# Stepwise substitutions in a nanobody against a Treponema ArnR1-like protein

The target was an ArnR1-like winged helix-turn-helix domain-containing protein from Treponema.

Target sequence: MTIADFVNEIMELFIKSASRPDDVLLVRDIFNKFSISQGSEKHLNFIKAVETLKSQGYISIEKRAAGLECLVLTTKGFESIKKVKRILCRSKIL

Starting nanobody, numbered sequentially along the chain: DVQLVESGGGLVQPGGSLRLSCAASESIDDSNVMAWYRQGPGEQRELVAVIAFDFLKMYADSVKGRFTISRDNAKNMVYLLMSNLRPEDTAVYYCNRDDESPWGQGTQVTVSS

All structures and binding effects described here were computed, and none is an experimental finding.

## Step 1: F53Y+S101E

For F53Y+S101E, the model expected binding to stay about the same, so the starting design remained the running best. In CDR2, tyrosine kept the phenylalanine's packing against target Y58 and S80 but lost M11. In CDR3, E101 gave up a backbone hydrogen bond to target R90. A new salt bridge from binder D98 to target K83 may have offset these losses.

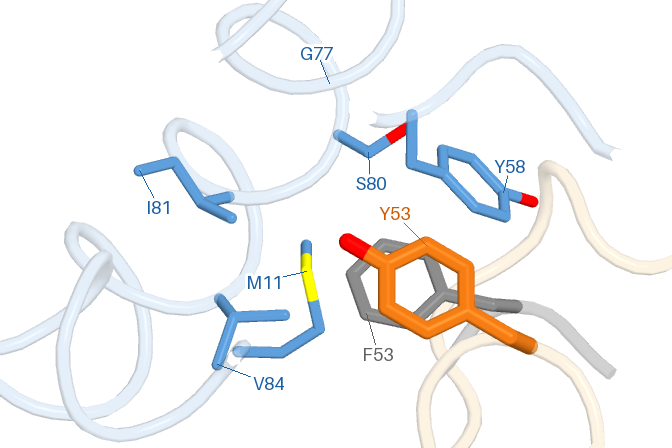
F53Y near target M11, Y58 and S80, with the old side chain gray, the new one orange and target residues blue. The close-ups each come from a single predicted structure, whose polar contacts are dashed; some don't hold up in repeat predictions, and the text doesn't count them.

## Step 2: V33E+R97V

The V33E+R97V variant was predicted to bind worse than the running best and was dropped. V33, in CDR1, had rested against target K83, V84 and I87. Glutamate lost V84, and its charge probably suited this largely nonpolar patch poorly. Binder position 97 went from grazing the target to making no lasting contact.

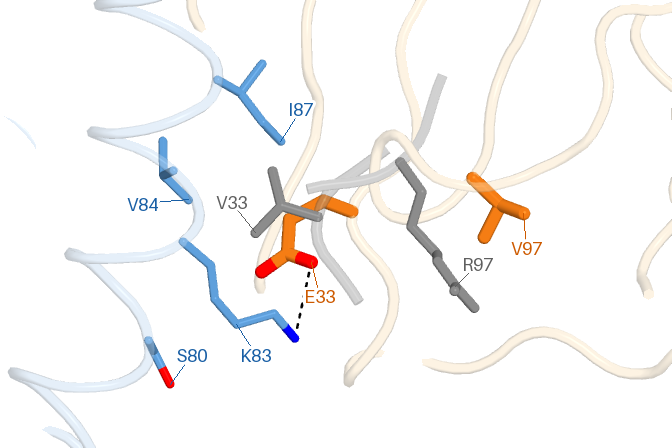
V33E+R97V with target K83, V84 and I87.

## Step 3: F53W+D54E

F53W+D54E came out roughly level with the running best in the predictions and was not kept. Tryptophan reached the same target residues as phenylalanine, M11, Y58 and S80, so the larger ring apparently added little. E54 lost a faint contact with target Q56, and the neighboring binder F55 slipped off target L53 and Y58.

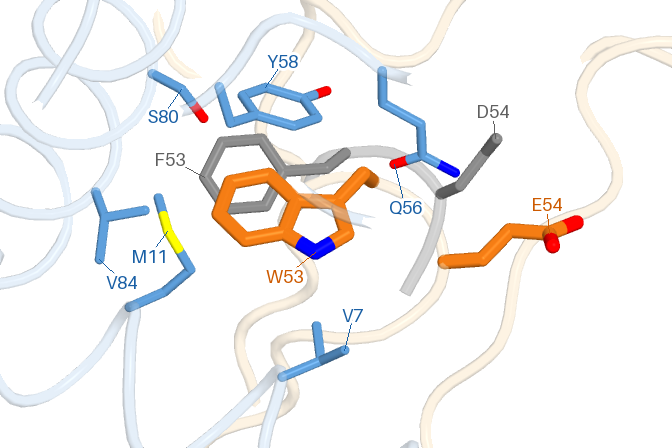
F53W+D54E with target M11, Q56, Y58 and S80.

## Step 4: N96K+D98R

In this binder, N96K+D98R reduced predicted binding and was discarded. N96 had hydrogen-bonded to target R90, while D98 had packed against K83 and I87 and bonded through its backbone to R86. Afterward, only a slight touch on I87 remained. Two new positive charges were probably unwelcome beside so many basic target residues.

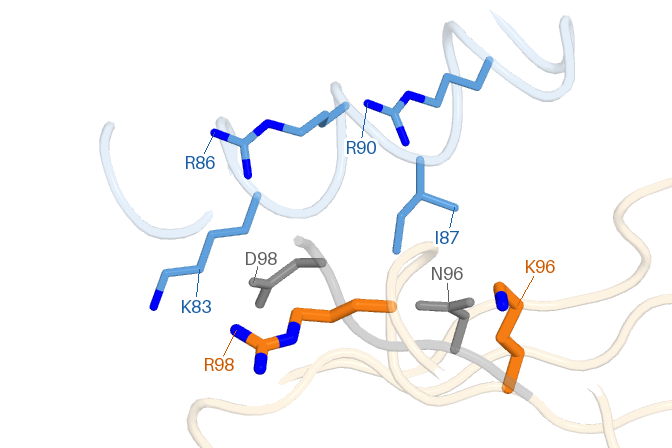
N96K+D98R with target K83, R86, I87 and R90.

## Step 5: S31F+L56R

With S31F+L56R present, the binder's modelled hold on the target loosened sharply, and the pair was rejected. S31 had made a backbone hydrogen bond to target K83, and L56 had lain against target N8. The variant could not be placed reliably on the target, so no new contacts were available to explain the drop.

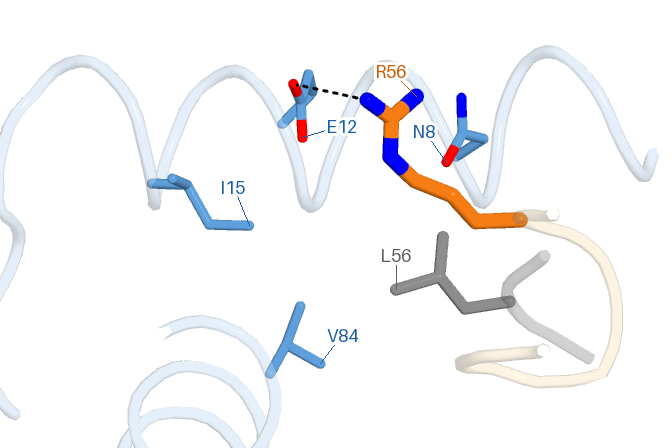
L56R with target N8, E12, I15 and V84.

## Step 6: F53M+R97E

In silico, the F53M+R97E variant's affinity improved, and it became the running best. Methionine kept the contacts with target M11, Y58 and S80, perhaps fitting them more easily than a rigid ring. E97 only brushed target I87, but the substitution removed a positive charge near target R90, which may have eased repulsion. Binder M58 also gained target L88. Neither substitution could be credited alone.

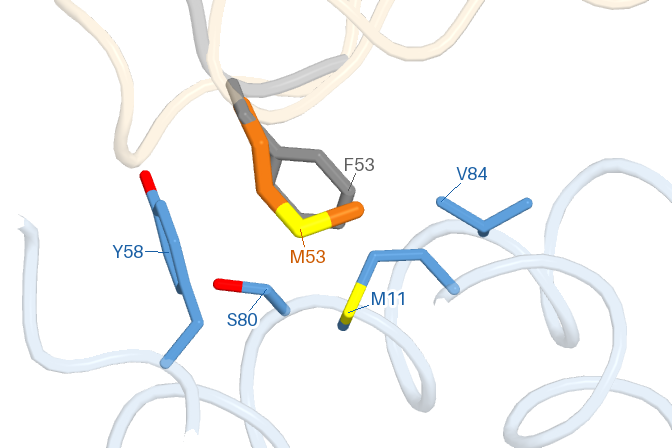
F53M with target M11, Y58, S80 and V84.

## Step 7: S31E+L56F

For S31E+L56F, the model expected binding to rise, and both substitutions were carried forward. L56 had packed only against target N8, whereas phenylalanine also covered M11, E12, I15 and V84. Burying this partly hydrophobic surface plausibly helped. E31 preserved the backbone bond to target K83 and brought a negative charge near that lysine, so it may have contributed too.

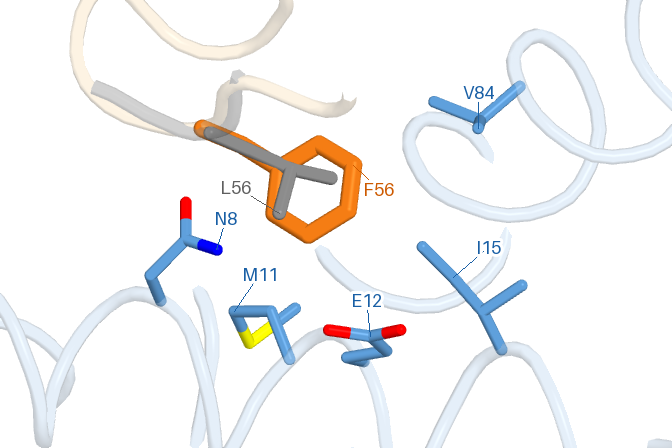
L56F with target N8, M11, E12, I15 and V84.

## Step 8: V33I+D54A

The V33I+D54A interface was computed to bind worse, leaving the running best unchanged. Isoleucine met the same target residues as valine, K83, V84 and I87, and A54 merely grazed target Q56. Binder E31 lost its bond to K83 and binder A35 lost I87, hinting that the extra bulk at 33 nudged its neighbors away.

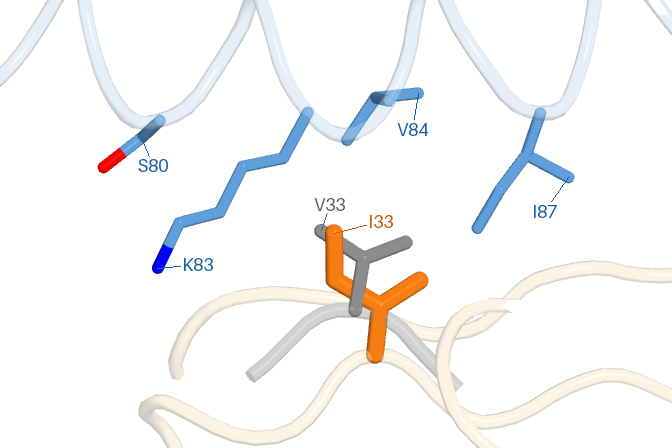
V33I with target K83, V84 and I87.

## Step 9: V33I+F56V

V33I+F56V was predicted to fall far behind the running best and was set aside. I33 again kept valine's contacts, but V56 reached only target M11, abandoning N8, E12, I15 and V84. Since the previous step also contained V33I and suffered less, losing the ring was the likelier cause of the steeper decline.

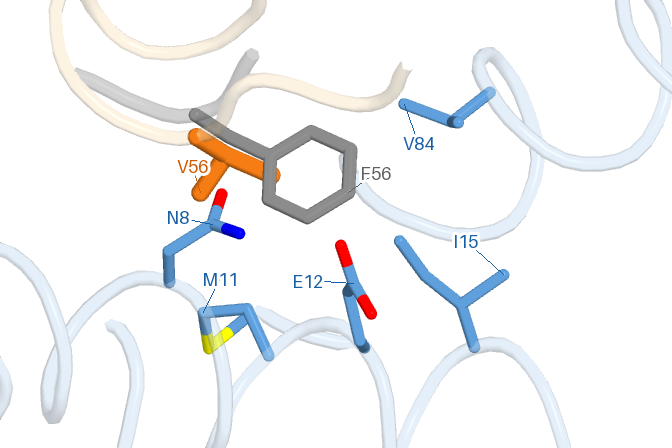
F56V with target N8, M11, E12, I15 and V84.

## Step 10: D54A+F55G

In this binder, D54A+F55G boosted predicted binding, giving a new running best. F55 had packed against target V7, M11, L53 and Y58, while glycine only skimmed N8. In exchange, A54 settled against target Y58, binder M53 reached I81 and binder E31 reached K76. Glycine's flexibility may have let CDR2 seat better, although the contacts alone did not explain why losing so much packing was tolerated.

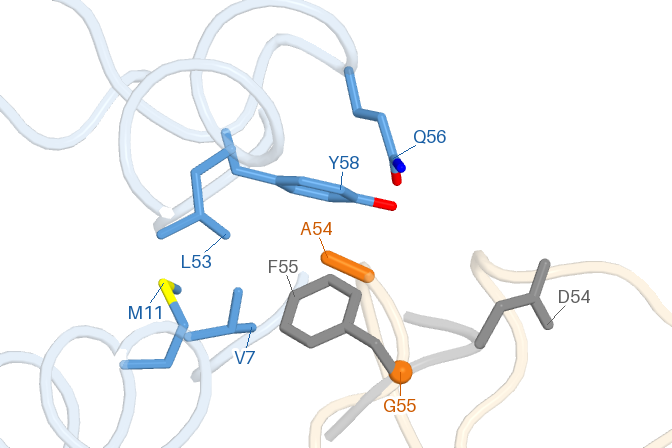
D54A+F55G with target V7, M11, L53 and Y58.

## Step 11: G55R+F56W

Once G55R+F56W was present, the binder's predicted grip loosened, and the pair was not retained. Arginine made only glancing contacts with target I3, V7, N8 and T52. Tryptophan hydrogen-bonded to the backbone of target N8 and reached V84, but lost M11 and E12. The previous step's new contacts with K76, I81 and Y58 also vanished, suggesting that the bulkier loop sat differently.

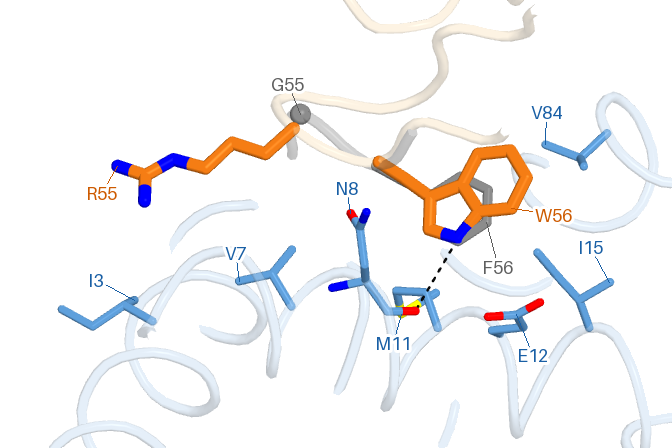
G55R+F56W with target V7, N8, M11, E12 and I15.

## Step 12: G55N+D98W

In silico, the G55N+D98W variant's affinity declined relative to the running best, which stayed in place. N55 touched target N8 as lightly as glycine had. D98 had by now formed a salt bridge with target R86 and a backbone bond to R90. Tryptophan lost both, along with I87, and its packing against K83 and R86 was probably a poor replacement.

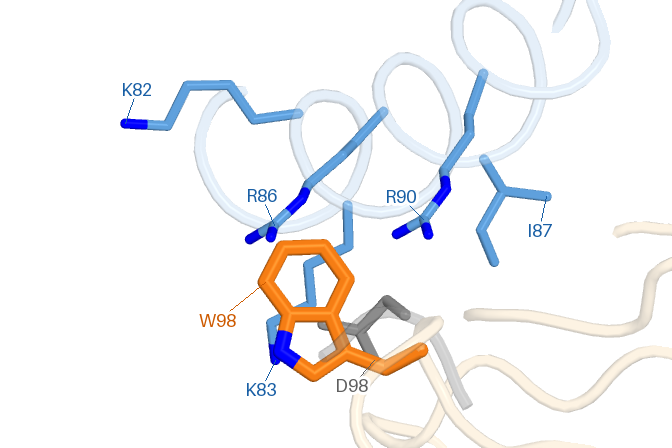
D98W with target K83, R86, I87 and R90.

## Step 13: A52F+F56P

For A52F+F56P, the model expected binding to fall steeply, and the variant was dropped. No trustworthy binding arrangement emerged, so any explanation was tentative. Binder A52 had lain just within reach of target V84, where a ring might not fit. Proline removed the aromatic contact with target N8, M11, E12 and I15 and may have distorted CDR2.

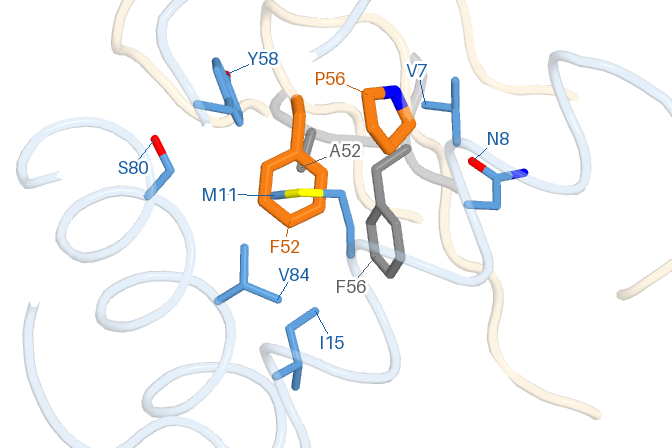
A52F+F56P with target N8, M11, I15 and V84.

## Step 14: M53F+E100D

The M53F+E100D variant was predicted to bind worse and did not replace the running best. Phenylalanine kept methionine's contacts and added target V84, while D100 turned packing against target R90 into a salt bridge. Binder M58 lost target E12, and binder D98 lost its bond to R90. With gains as well as losses, the contacts did not clearly account for the result.

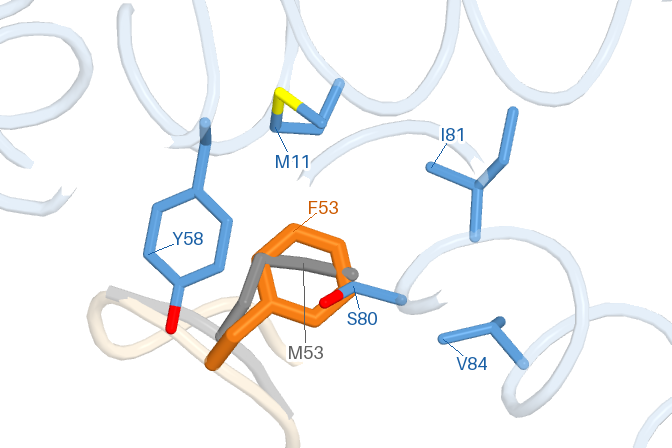
M53F with target M11, Y58, S80, I81 and V84.

## Step 15: F56M+D99F

F56M+D99F came out behind the running best in the model and was discarded. Methionine matched the ring's contacts with target N8, M11, E12 and I15, though perhaps less snugly. F99 packed against target R90, which aspartate had only grazed, but binder D98 lost its links to R86, I87 and R90. Either substitution could have been responsible.

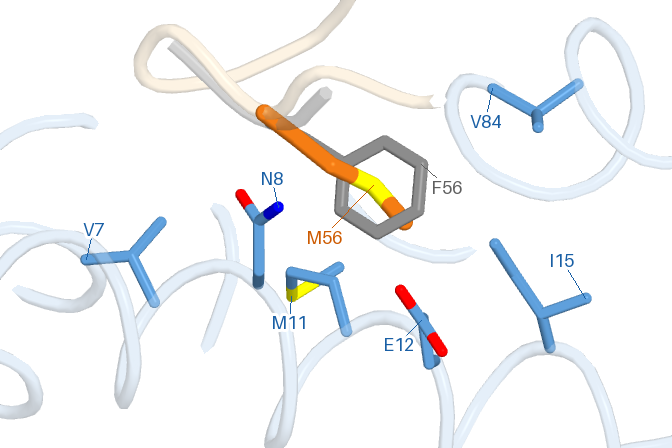
F56M with target N8, M11, E12 and I15.

## Step 16: A54Q+F56N

In this binder, A54Q+F56N greatly reduced predicted binding and was rejected. Q54 extended alanine's contact with target Y58 to L53 and Q56. N56 hydrogen-bonded to target N8 but no longer covered M11, E12 or I15. The polar bonds apparently could not make up for that lost packing.

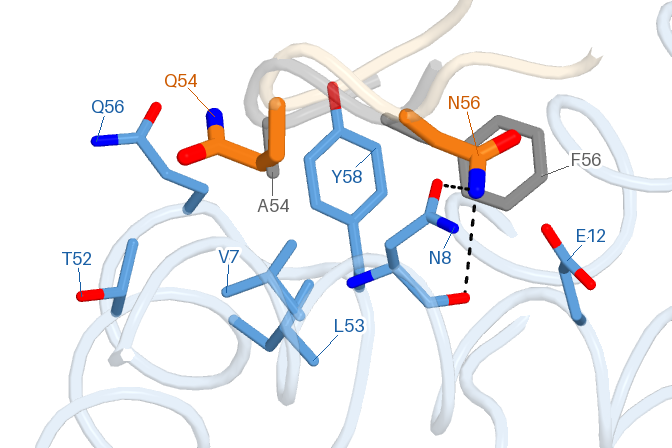
A54Q+F56N with target N8, E12, L53, Q56 and Y58.

## Step 17: D30P+D98L

With D30P+D98L present, the computed hold on the target loosened, and the running best stood. P30 lost faint contacts with target Q56 and Y58, and the adjacent E31 let go of target K76 and K83. L98 retained only K83, giving up I87, the R86 salt bridge and the R90 bond. This again suggested that aspartate suited the basic patch better.

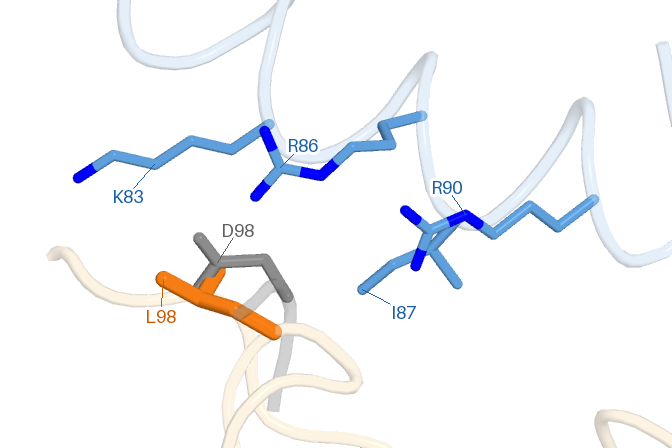
D98L with target K83, R86, I87 and R90.

## The final design

The best design overall came from step 10 and carried S31E, F53M, D54A, F55G, L56F and R97E. It was predicted to bind far better than the starting nanobody, with a confidently modelled interface.

Final sequence: DVQLVESGGGLVQPGGSLRLSCAASESIDDENVMAWYRQGPGEQRELVAVIAMAGFKMYADSVKGRFTISRDNAKNMVYLLMSNLRPEDTAVYYCNEDDESPWGQGTQVTVSS

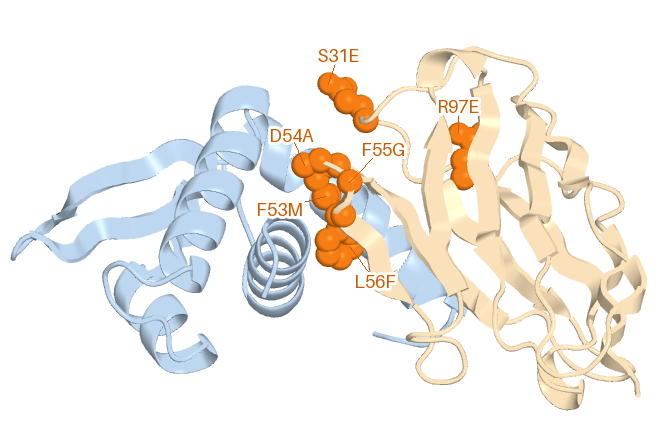
The whole final complex, with the target pale blue, the binder pale orange and side chains that differ from the start as orange spheres.

## What the predictions favored against this target

In CDR2, the predictions favored phenylalanine at binder position 56, spread over target N8, M11, E12 and I15. Every variant that replaced it fared worse, especially those with valine, proline or asparagine. They also favored flexible, hydrophobic methionine at 53, against target M11, Y58, S80 and I81, followed by small residues at 54 and 55.

Target I87 was covered by the binder's nonpolar V33, A35 and L47, and variants with a charged or larger residue at 33 fell behind. The basic target residues nearby favored acidic partners: binder E31 paired with K76, D98 paired with R86, and E100 lay against R90.

The changes to avoid were added positive charge in CDR3, loss of D98, loss of the phenyl ring at 56 and renewed bulk at 54 or 55. Because substitutions were always made in pairs, each of these preferences remained an inference.